The target was immunity protein 7 from Micromonosporaceae; the sequence shown may be one domain of it.

Target sequence: MDREFLIGAAEPDGKPDLAELVRDLTEVLGFELAELPDQEMFHGGDDTGHAWLKPGWRDPDEPYPSHPYQLDIAYPSGPELPYLNGLFDRLHALGRYRLIMLINGDCVRSTHFPCDEW

The binder was an antibody Fv, made of a heavy-chain variable domain (VH) and a light-chain variable domain (VL). Residues are numbered sequentially along each chain, not by an antibody scheme.

Starting binder: VH: QVQLQQSGPGLVKPSQTLSLTCAISGDSVSSRSAYWNWIRQSPSRGLEWLGRIYYRRSWYNDYALSVKSRITINPDTSKNQFSLQLNSVTPEDTAVYYCARAGTSVPQPFEIWGQGTLVTVSS VL: DIQMTQSPSSLSASVGDRVTITCRASQTIYAFLAWYQQKPGKAPKLLIYAASILQSGVPSRFSGSGSGTDFTLTISSLQPEDFATYYCQQDYRGYTFGQGTKVEIK

Predicted starting complex, target first:
Amino acid sequence: MDREFLIGAAEPDGKPDLAELVRDLTEVLGFELAELPDQEMFHGGDDTGHAWLKPGWRDPDEPYPSHPYQLDIAYPSGPELPYLNGLFDRLHALGRYRLIMLINGDCVRSTHFPCDEW
Amino acid sequence: QVQLQQSGPGLVKPSQTLSLTCAISGDSVSSRSAYWNWIRQSPSRGLEWLGRIYYRRSWYNDYALSVKSRITINPDTSKNQFSLQLNSVTPEDTAVYYCARAGTSVPQPFEIWGQGTLVTVSS
Amino acid sequence: DIQMTQSPSSLSASVGDRVTITCRASQTIYAFLAWYQQKPGKAPKLLIYAASILQSGVPSRFSGSGSGTDFTLTISSLQPEDFATYYCQQDYRGYTFGQGTKVEIK
């Protein structure tokens, strides 16, 4: 099962500041994200789950240009959708990001890109 | 539920081409969220990943270095299938061949497998 | 290539035993590790991914632990259906499988 967030800056012309994004994700997820030395990727995890932050697909069509980062999540137990919705809500509440939540490649929630255009 | 059904001949002569097909039900071979893989298993080499195909606006392949010069993996969207061709086979290519699905998000374990096809390379 | 080495190659155990299988990577693979179960004539079945995340539908007596280079699969109380061969697999760089651990009836 694939659980993904596509992440961009809420500002129309802005790219997310990566250091700020990593810090915000650390706070929201509750564990540190560390850069993997031989990959363009950050990884962290604990008993609650694992997360990977990486560049998204380099696709010229929306929503990929406006959402240049991808967060992949592995989650060990419990109701999956309430957990993912909680992460979405906390990230959205920061006011800095545009977000798309994908489950098995399907758009489930989005702040800016309409899921029915997916 | 996603299911994978393999087909193809179980006997191939040395120097010929091994050809197998994997039919997909419950998903699309052109799914944005799937990698479609071939893996083989033999007593001498164990489990060995051979390659994959996936769709992102166009078709892409990744092949294991050990077979890259001899392997081709193709989609067939009209039949919702993908295939394996391995050229110039030798008895060392005798194995059970599996197709398998992985998600495109990290991590990428092989969550769904075909039933396997024993292919024997013998005169 | 990242080599994956399993220990032991085989073991004998009785129903109810706690079984521990180890897997060692030739370099750090962080948590990019999966465990599979395979019975004769069947395809491998995913048990655990991301080193410790139990796949849906897998009994809770299976657990995984470790990070970096050293990983463990544990079966807390062996059942008759657990006699099989177990494989680890890394997905940090490419895909590499361990050689397998056969769990046999004592």

Nothing described here was ever made or assayed: structures and outcomes alike were computed, and every effect on binding is a prediction.

The site combined exposed aromatic residues with scattered charge. On the VH side, target Trp57 lay beneath Tyr54 and Arg56, while Arg57 formed salt bridges with target Asp59 and Asp61. In CDR-H3, Ser105 met target Asp2, Glu4 and Asp72, and Val106 and Pro107 packed against target Trp52. On the VL side, Tyr30 and Phe32 covered target Leu36, Ile53 lay against target His50, and Tyr92 and Arg93 engaged target Asp38.

## Trial 1: VL Tyr92Gly

The swap was Tyr92Gly in CDR-L3 of VL. In the parent, Tyr92 packed on target Asp38 and Gln39, hydrogen-bonded to Asp38, and made a backbone hydrogen bond to Gln39. Adding Tyr92Gly was predicted to make binding no different, so the parent stayed. Gly92 kept only the backbone bond. Nearby, VL Tyr30 gained packing on Gln39 and Phe32 on target Met41, which may have offset the lost side chain.

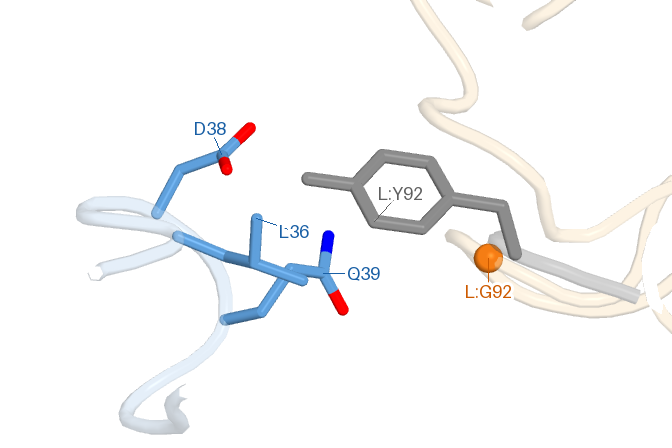
VL Tyr92Gly near target Leu36, Asp38 and Gln39, with the old side chain gray, the new one orange and target residues blue. These views use one predicted model apiece and draw its polar contacts as dashes; the discussion ignores those that don't recur across predictions.

## Trial 2: VH Ser33Phe

The swap was Ser33Phe in CDR-H1 of VH. Ser33 had hydrogen-bonded to the backbone of target Asn104. Ser33Phe was scored, and the predicted verdict was a gain; this mutant became the parent. Phe33 gave up that bond and packed on target Gly105 and Trp118. A likely reason is that an aromatic ring suits a surface offering a tryptophan better than a small polar group does.

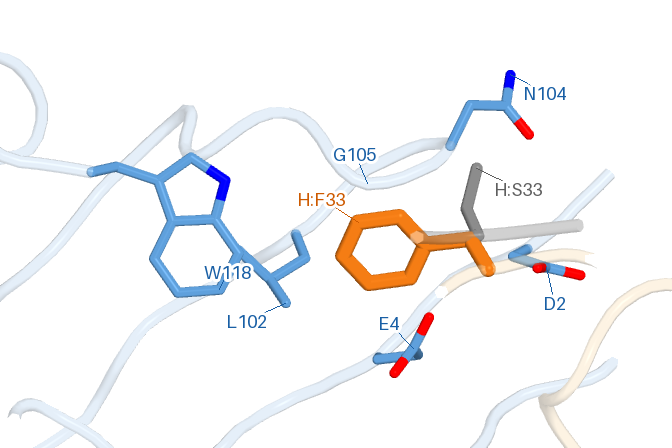
VH Ser33Phe with target Asp2, Glu4, Leu102, Asn104, Gly105 and Trp118.

## Trial 3: VH Arg56His/Val106Thr

Two VH swaps came together. Arg56, in CDR-H2, packed on target Trp57 and hydrogen-bonded to Tyr64. Val106, in CDR-H3, packed on target Met41, Trp52 and Lys54, with a backbone hydrogen bond to Asp72. The Arg56His/Val106Thr variant showed better predicted binding and became the parent. His56 packed on Trp57 and Tyr64 and hydrogen-bonded to Asp59. Thr106 kept the backbone bond and added side-chain hydrogen bonds to Lys54 and Asp72. Extra polar contacts may explain the gain, but the pair cannot be separated here.

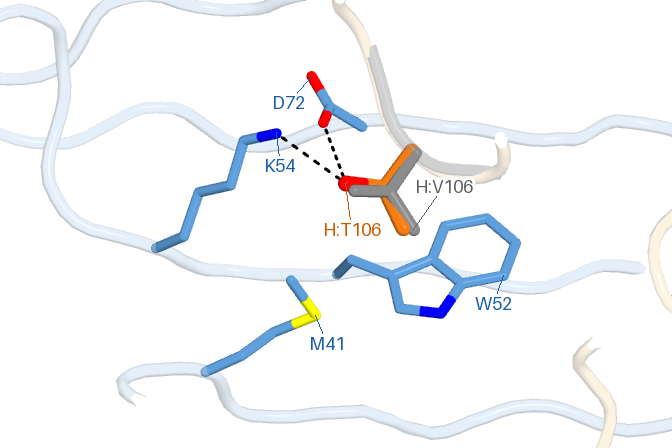
VH Val106Thr with target Met41, Trp52, Lys54 and Asp72.

## Trial 4: VH Tyr54Phe/Glu111Gln

Both swaps were in VH. Tyr54 packed on target Trp57, and Glu111, in CDR-H3, packed on target Met1. Adding Tyr54Phe/Glu111Gln was expected to make binding no different, and the parent stayed. Phe54 still packed on Trp57, while Gln111 made only slight contact with target Asp2. The ring, kept in both versions, is probably what matters at position 54.

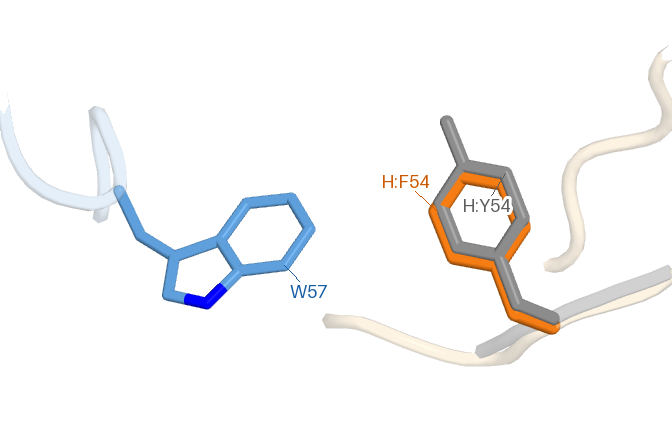
VH Tyr54Phe against target Trp57.

## Trial 5: VH Thr106Ala

This swap shortened Thr106, which packed on target Met41, Trp52 and Asp72, and hydrogen-bonded to Lys54 and Asp72 through its side chain and to Asp72 through its backbone. Thr106Ala was scored, and the predicted verdict was a large loss; the parent stayed. Ala106 kept only the packing on Trp52 and the backbone bond. Alanine has no hydroxyl, so the missing side-chain hydrogen bonds probably contributed.

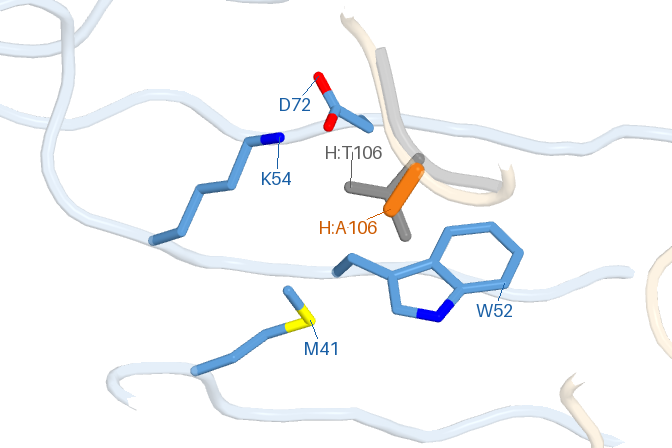
VH Thr106Ala with target Met41, Trp52, Lys54 and Asp72.

## Trial 6: VH Phe33Arg/Thr106Pro

Two VH positions changed at once: Phe33, packed on target Gly105 and Trp118, and Thr106, with its packing and hydrogen bonds around target Trp52, Lys54 and Asp72. The Phe33Arg/Thr106Pro variant showed much poorer predicted binding, and the parent stayed. Arg33 formed salt bridges with target Asp2 and Glu4 but no longer packed on Trp118. Pro106 still packed on Met41 and Trp52 but made no hydrogen bonds, and neighboring Ser105 lost its contacts with Asp2. Proline's lack of a backbone N-H may have contributed, though the two swaps cannot be told apart.

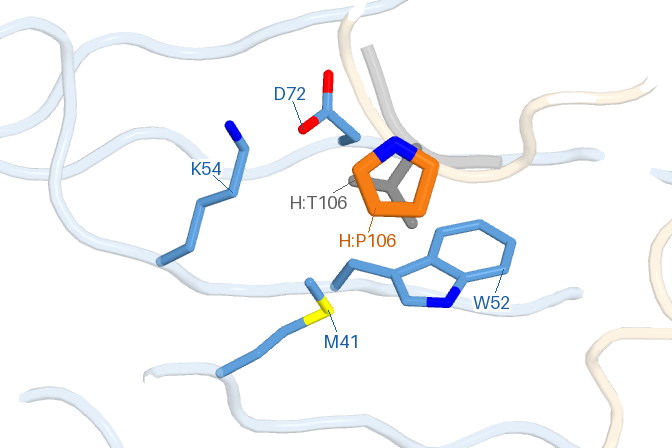
VH Thr106Pro with target Met41, Trp52, Lys54 and Asp72.

## Trial 7: VL Ala31His/Ala50Lys

Both swaps were in VL. Ala31, in CDR-L1, made slight contact with target His43 and His50. Ala50, in CDR-L2, packed on target His50 and Trp52 and made a backbone hydrogen bond to His50. Adding Ala31His/Ala50Lys was predicted to make binding much weaker, and the parent stayed. Neither new side chain could be placed with confidence, so the contacts do not explain the loss or divide it between the swaps.

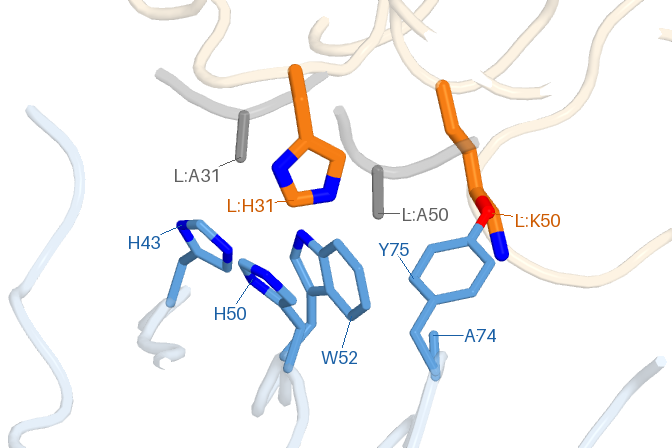
VL Ala31His and Ala50Lys near target His43, His50, Trp52, Ala74 and Tyr75.

## Trial 8: VH Glu111Ile

The swap replaced the charged Glu111 of VH, which packed on target Met1, with a greasy side chain. Glu111Ile was scored, and the predicted verdict was neutral; the parent stayed. Ile111 touched Met1 only lightly. This contact probably contributed little in either form.

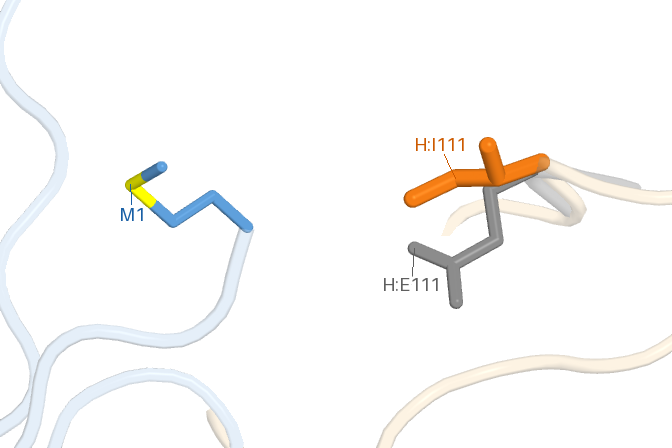
VH Glu111Ile beside target Met1.

## Trial 9: VL Ala31Lys

Here VL Ala31, lightly touching target His43 and His50, was changed alone. The Ala31Lys variant showed much poorer predicted binding, and the parent stayed. Lys31 did pack on His50, but VL Ala50 lost its backbone hydrogen bond to that same histidine. A positive charge beside two histidines, which can themselves become positive, is a plausible cause.

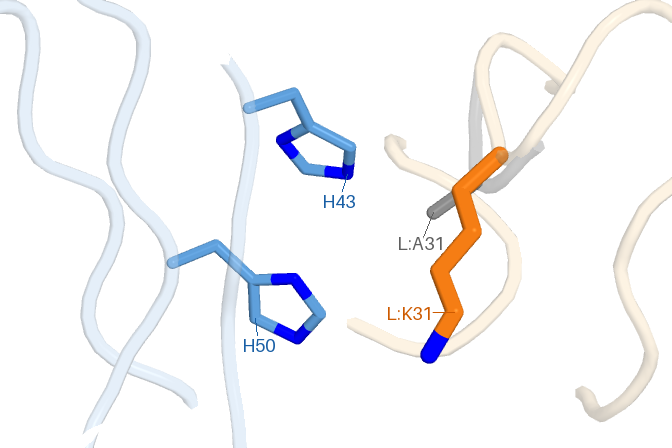
VL Ala31Lys near target His43 and His50.

## Trial 10: VH Thr106Glu with VL Gln55Val

One swap fell in each chain. VH Thr106 held its hydrogen bonds to target Lys54 and Asp72, while VL Gln55, in CDR-L2, made slight contact with target Met1. Adding Thr106Glu/Gln55Val was expected to make binding no different, and the parent stayed. Glu106 kept the packing on Met41, Trp52 and Asp72 and the backbone bond to Asp72, and formed a salt bridge with Lys54. That bridge may have compensated for the lost side-chain hydrogen bonds. Val55 made no steady contact.

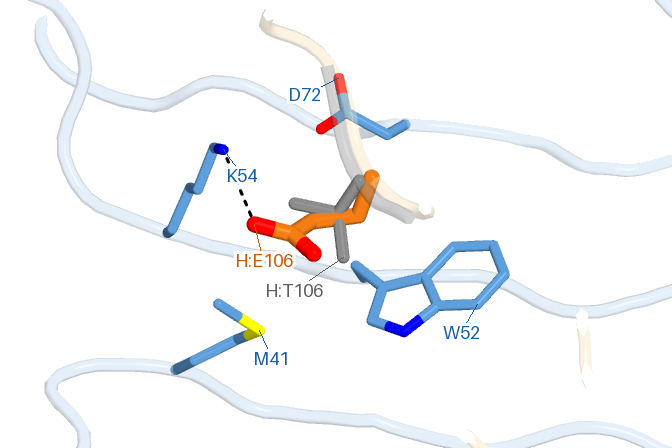
VH Thr106Glu with target Met41, Trp52, Lys54 and Asp72.

## Trial 11: VH Ser105Gly

The swap removed the side chain of VH Ser105, which hydrogen-bonded to target Asp2 and packed on Asp2, Glu4 and Asp72. Ser105Gly was scored, and the predicted verdict was neutral; the parent stayed. Gly105 kept only faint contacts with Glu4, Lys54, Gln70 and Asp72, and VH Thr106 lost its side-chain hydrogen bond to Asp72. The contacts alone would suggest a loss, and they do not explain why none was predicted.

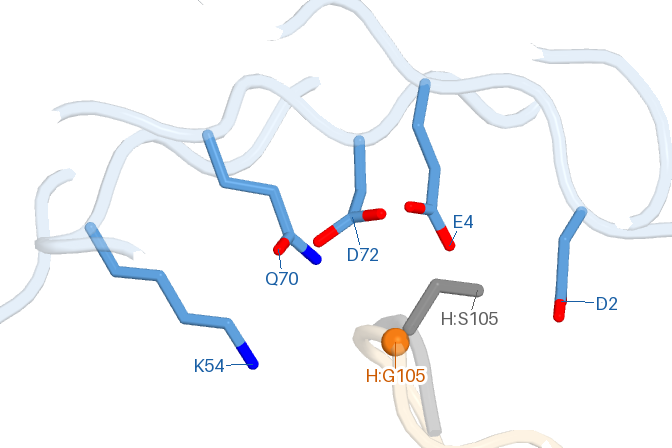
VH Ser105Gly with target Asp2, Glu4, Lys54, Gln70 and Asp72.

## Trial 12: VH Phe33Tyr with VL Tyr92Asn

One swap fell in each chain. VH Phe33 packed on target Gly105 and Trp118. VL Tyr92 now packed on target Leu36 and Gln39, with hydrogen bonds to the backbone of Pro37 and, from its own backbone, to Gln39. The Phe33Tyr/Tyr92Asn variant showed poorer predicted binding, and the parent stayed. Tyr33 kept the same packing, whereas Asn92 kept only a hydrogen bond to Gln39. Losing the ring at VL position 92 may have mattered, but Tyr92Gly had been neutral in an earlier parent, so the cause remains open.

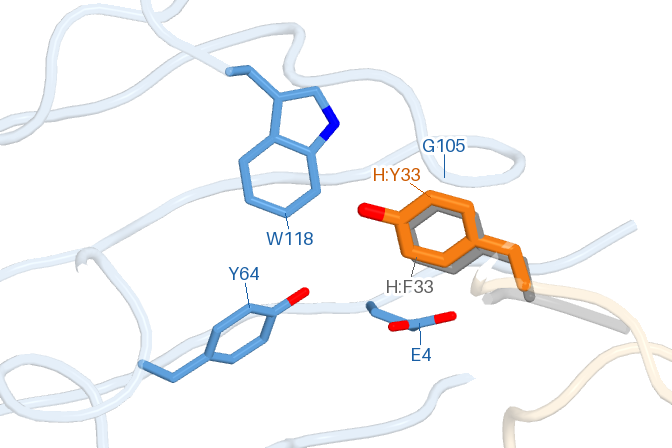
VH Phe33Tyr with target Glu4, Tyr64, Gly105 and Trp118.

## Trial 13: VH Glu111Ala with VL Gln55Asp

These swaps changed two residues near target Met1: VH Glu111, which packed on it, and VL Gln55, which made slight contact. Adding Glu111Ala/Gln55Asp was predicted to make binding no different, and the parent stayed. Neither new side chain held a steady contact, which suggests that this edge carries little of the binding.

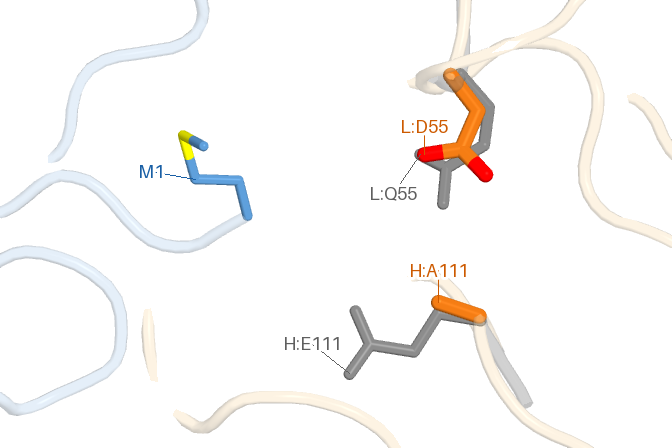
VH Glu111Ala and VL Gln55Asp near target Met1.

## Trial 14: VL Ile53Leu/Gln55Asp

Both swaps were in CDR-L2 of VL. Ile53 packed on target His50, Tyr75 and Pro76; Gln55 lightly touched Met1. Ile53Leu/Gln55Asp was scored, and the predicted verdict was neutral; the parent stayed. Leu53 packed on His50, Ala74 and Pro76, and Asp55 made no steady contact. Leucine and isoleucine are similar in size and greasiness, which fits the result.

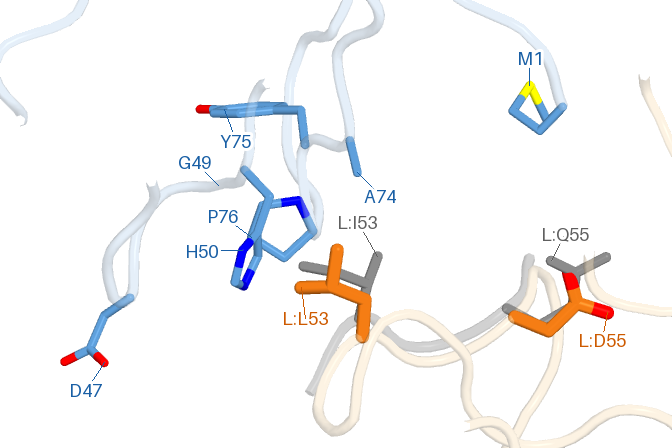
VL Ile53Leu and Gln55Asp with target Met1, Asp47, Gly49, His50, Ala74, Tyr75 and Pro76.

## Trial 15: VH Arg57His

The swap was Arg57His in CDR-H2 of VH. Arg57 packed on target Asp59 and Pro60 and formed salt bridges with Asp59 and Asp61. The Arg57His variant showed better predicted binding and became the parent. His57 kept the packing and hydrogen-bonded to Asp61. Around it, VH Tyr35 gained packing on target Trp57, and VH His56 gained a hydrogen bond to Trp57. The smaller side chain may have let its neighbors engage Trp57 more fully, outweighing the lost salt bridges.

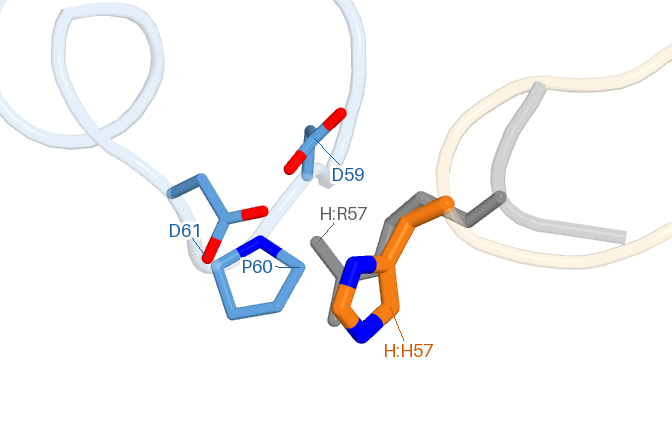
VH Arg57His with target Asp59, Pro60 and Asp61.

## Trial 16: VL Ser52Asn

The swap enlarged VL Ser52, in CDR-L2, which made slight contact with target Asp47 and His50. Adding Ser52Asn was expected to make binding no different, and the parent stayed. Asn52 hydrogen-bonded to His50, and VL Ala50 regained its packing and backbone hydrogen bond there. Why these added contacts brought no predicted gain is not clear from the structure.

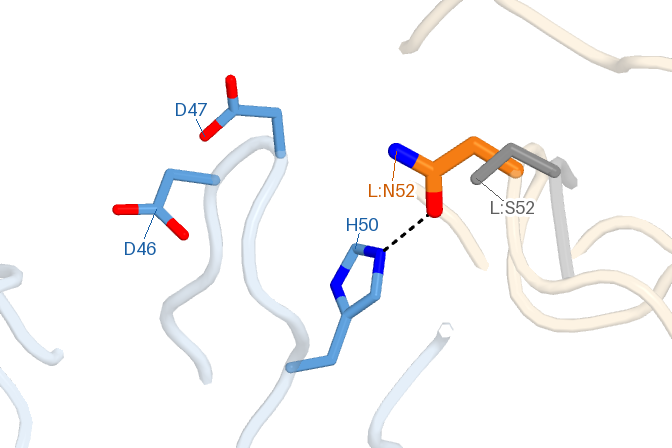
VL Ser52Asn with target Asp46, Asp47 and His50.

## Trial 17: VL Ala31Glu

The swap returned to VL Ala31, still only lightly touching target His43 and His50. Ala31Glu was scored, and the predicted verdict was neutral; the parent stayed. Glu31 packed on His43 and hydrogen-bonded to it. Since this long side chain was tolerated, the trouble with Lys31 was more likely its positive charge than its size.

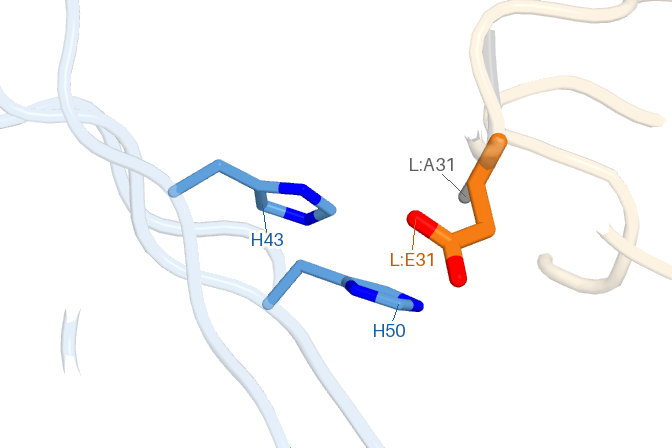
VL Ala31Glu near target His43 and His50.

## The final binder and its lessons

The best design overall was the Trial 15 mutant, carrying VH Ser33Phe, Arg56His, Arg57His and Val106Thr. It was predicted to bind far better than the starting binder.

Final binder: VH: QVQLQQSGPGLVKPSQTLSLTCAISGDSVSSRFAYWNWIRQSPSRGLEWLGRIYYHHSWYNDYALSVKSRITINPDTSKNQFSLQLNSVTPEDTAVYYCARAGTSTPQPFEIWGQGTLVTVSS VL: DIQMTQSPSSLSASVGDRVTITCRASQTIYAFLAWYQQKPGKAPKLLIYAASILQSGVPSRFSGSGSGTDFTLTISSLQPEDFATYYCQQDYRGYTFGQGTKVEIK

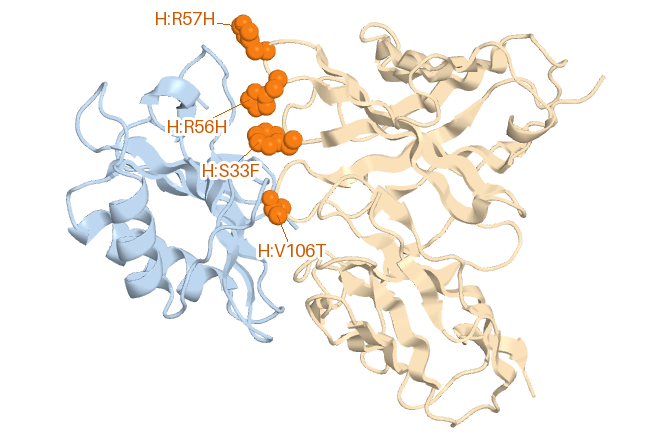
The whole final complex, with the target pale blue, the binder pale orange and the side chains that differ from the start shown as orange spheres.

The predictions favored a VH-centered interface. Position 33 wanted an aromatic side chain against target Gly105 and Trp118: phenylalanine helped on its own, while arginine and tyrosine fared worse only alongside other swaps. Position 54 needed a ring over target Trp57. Histidine at 57 was favored over arginine beside target Asp59 and Asp61; histidine at 56 arrived with Thr106, so its own share is unknown.

Position 106 wanted a side chain that packs near target Trp52 and also satisfies Lys54. Threonine did so, and glutamate appeared to be tolerated; alanine was much worse, and proline was poor in a double mutant.

In VL, lysine at position 31 was best avoided near target His43 and His50, although glutamate was tolerated. Lysine at 50 is suspect but was never tested alone. Evidence on Tyr92 was mixed, so keeping it is the cautious choice. VH 105 and 111 and VL 52 and 55 tolerated change, leaving them freer for other design needs.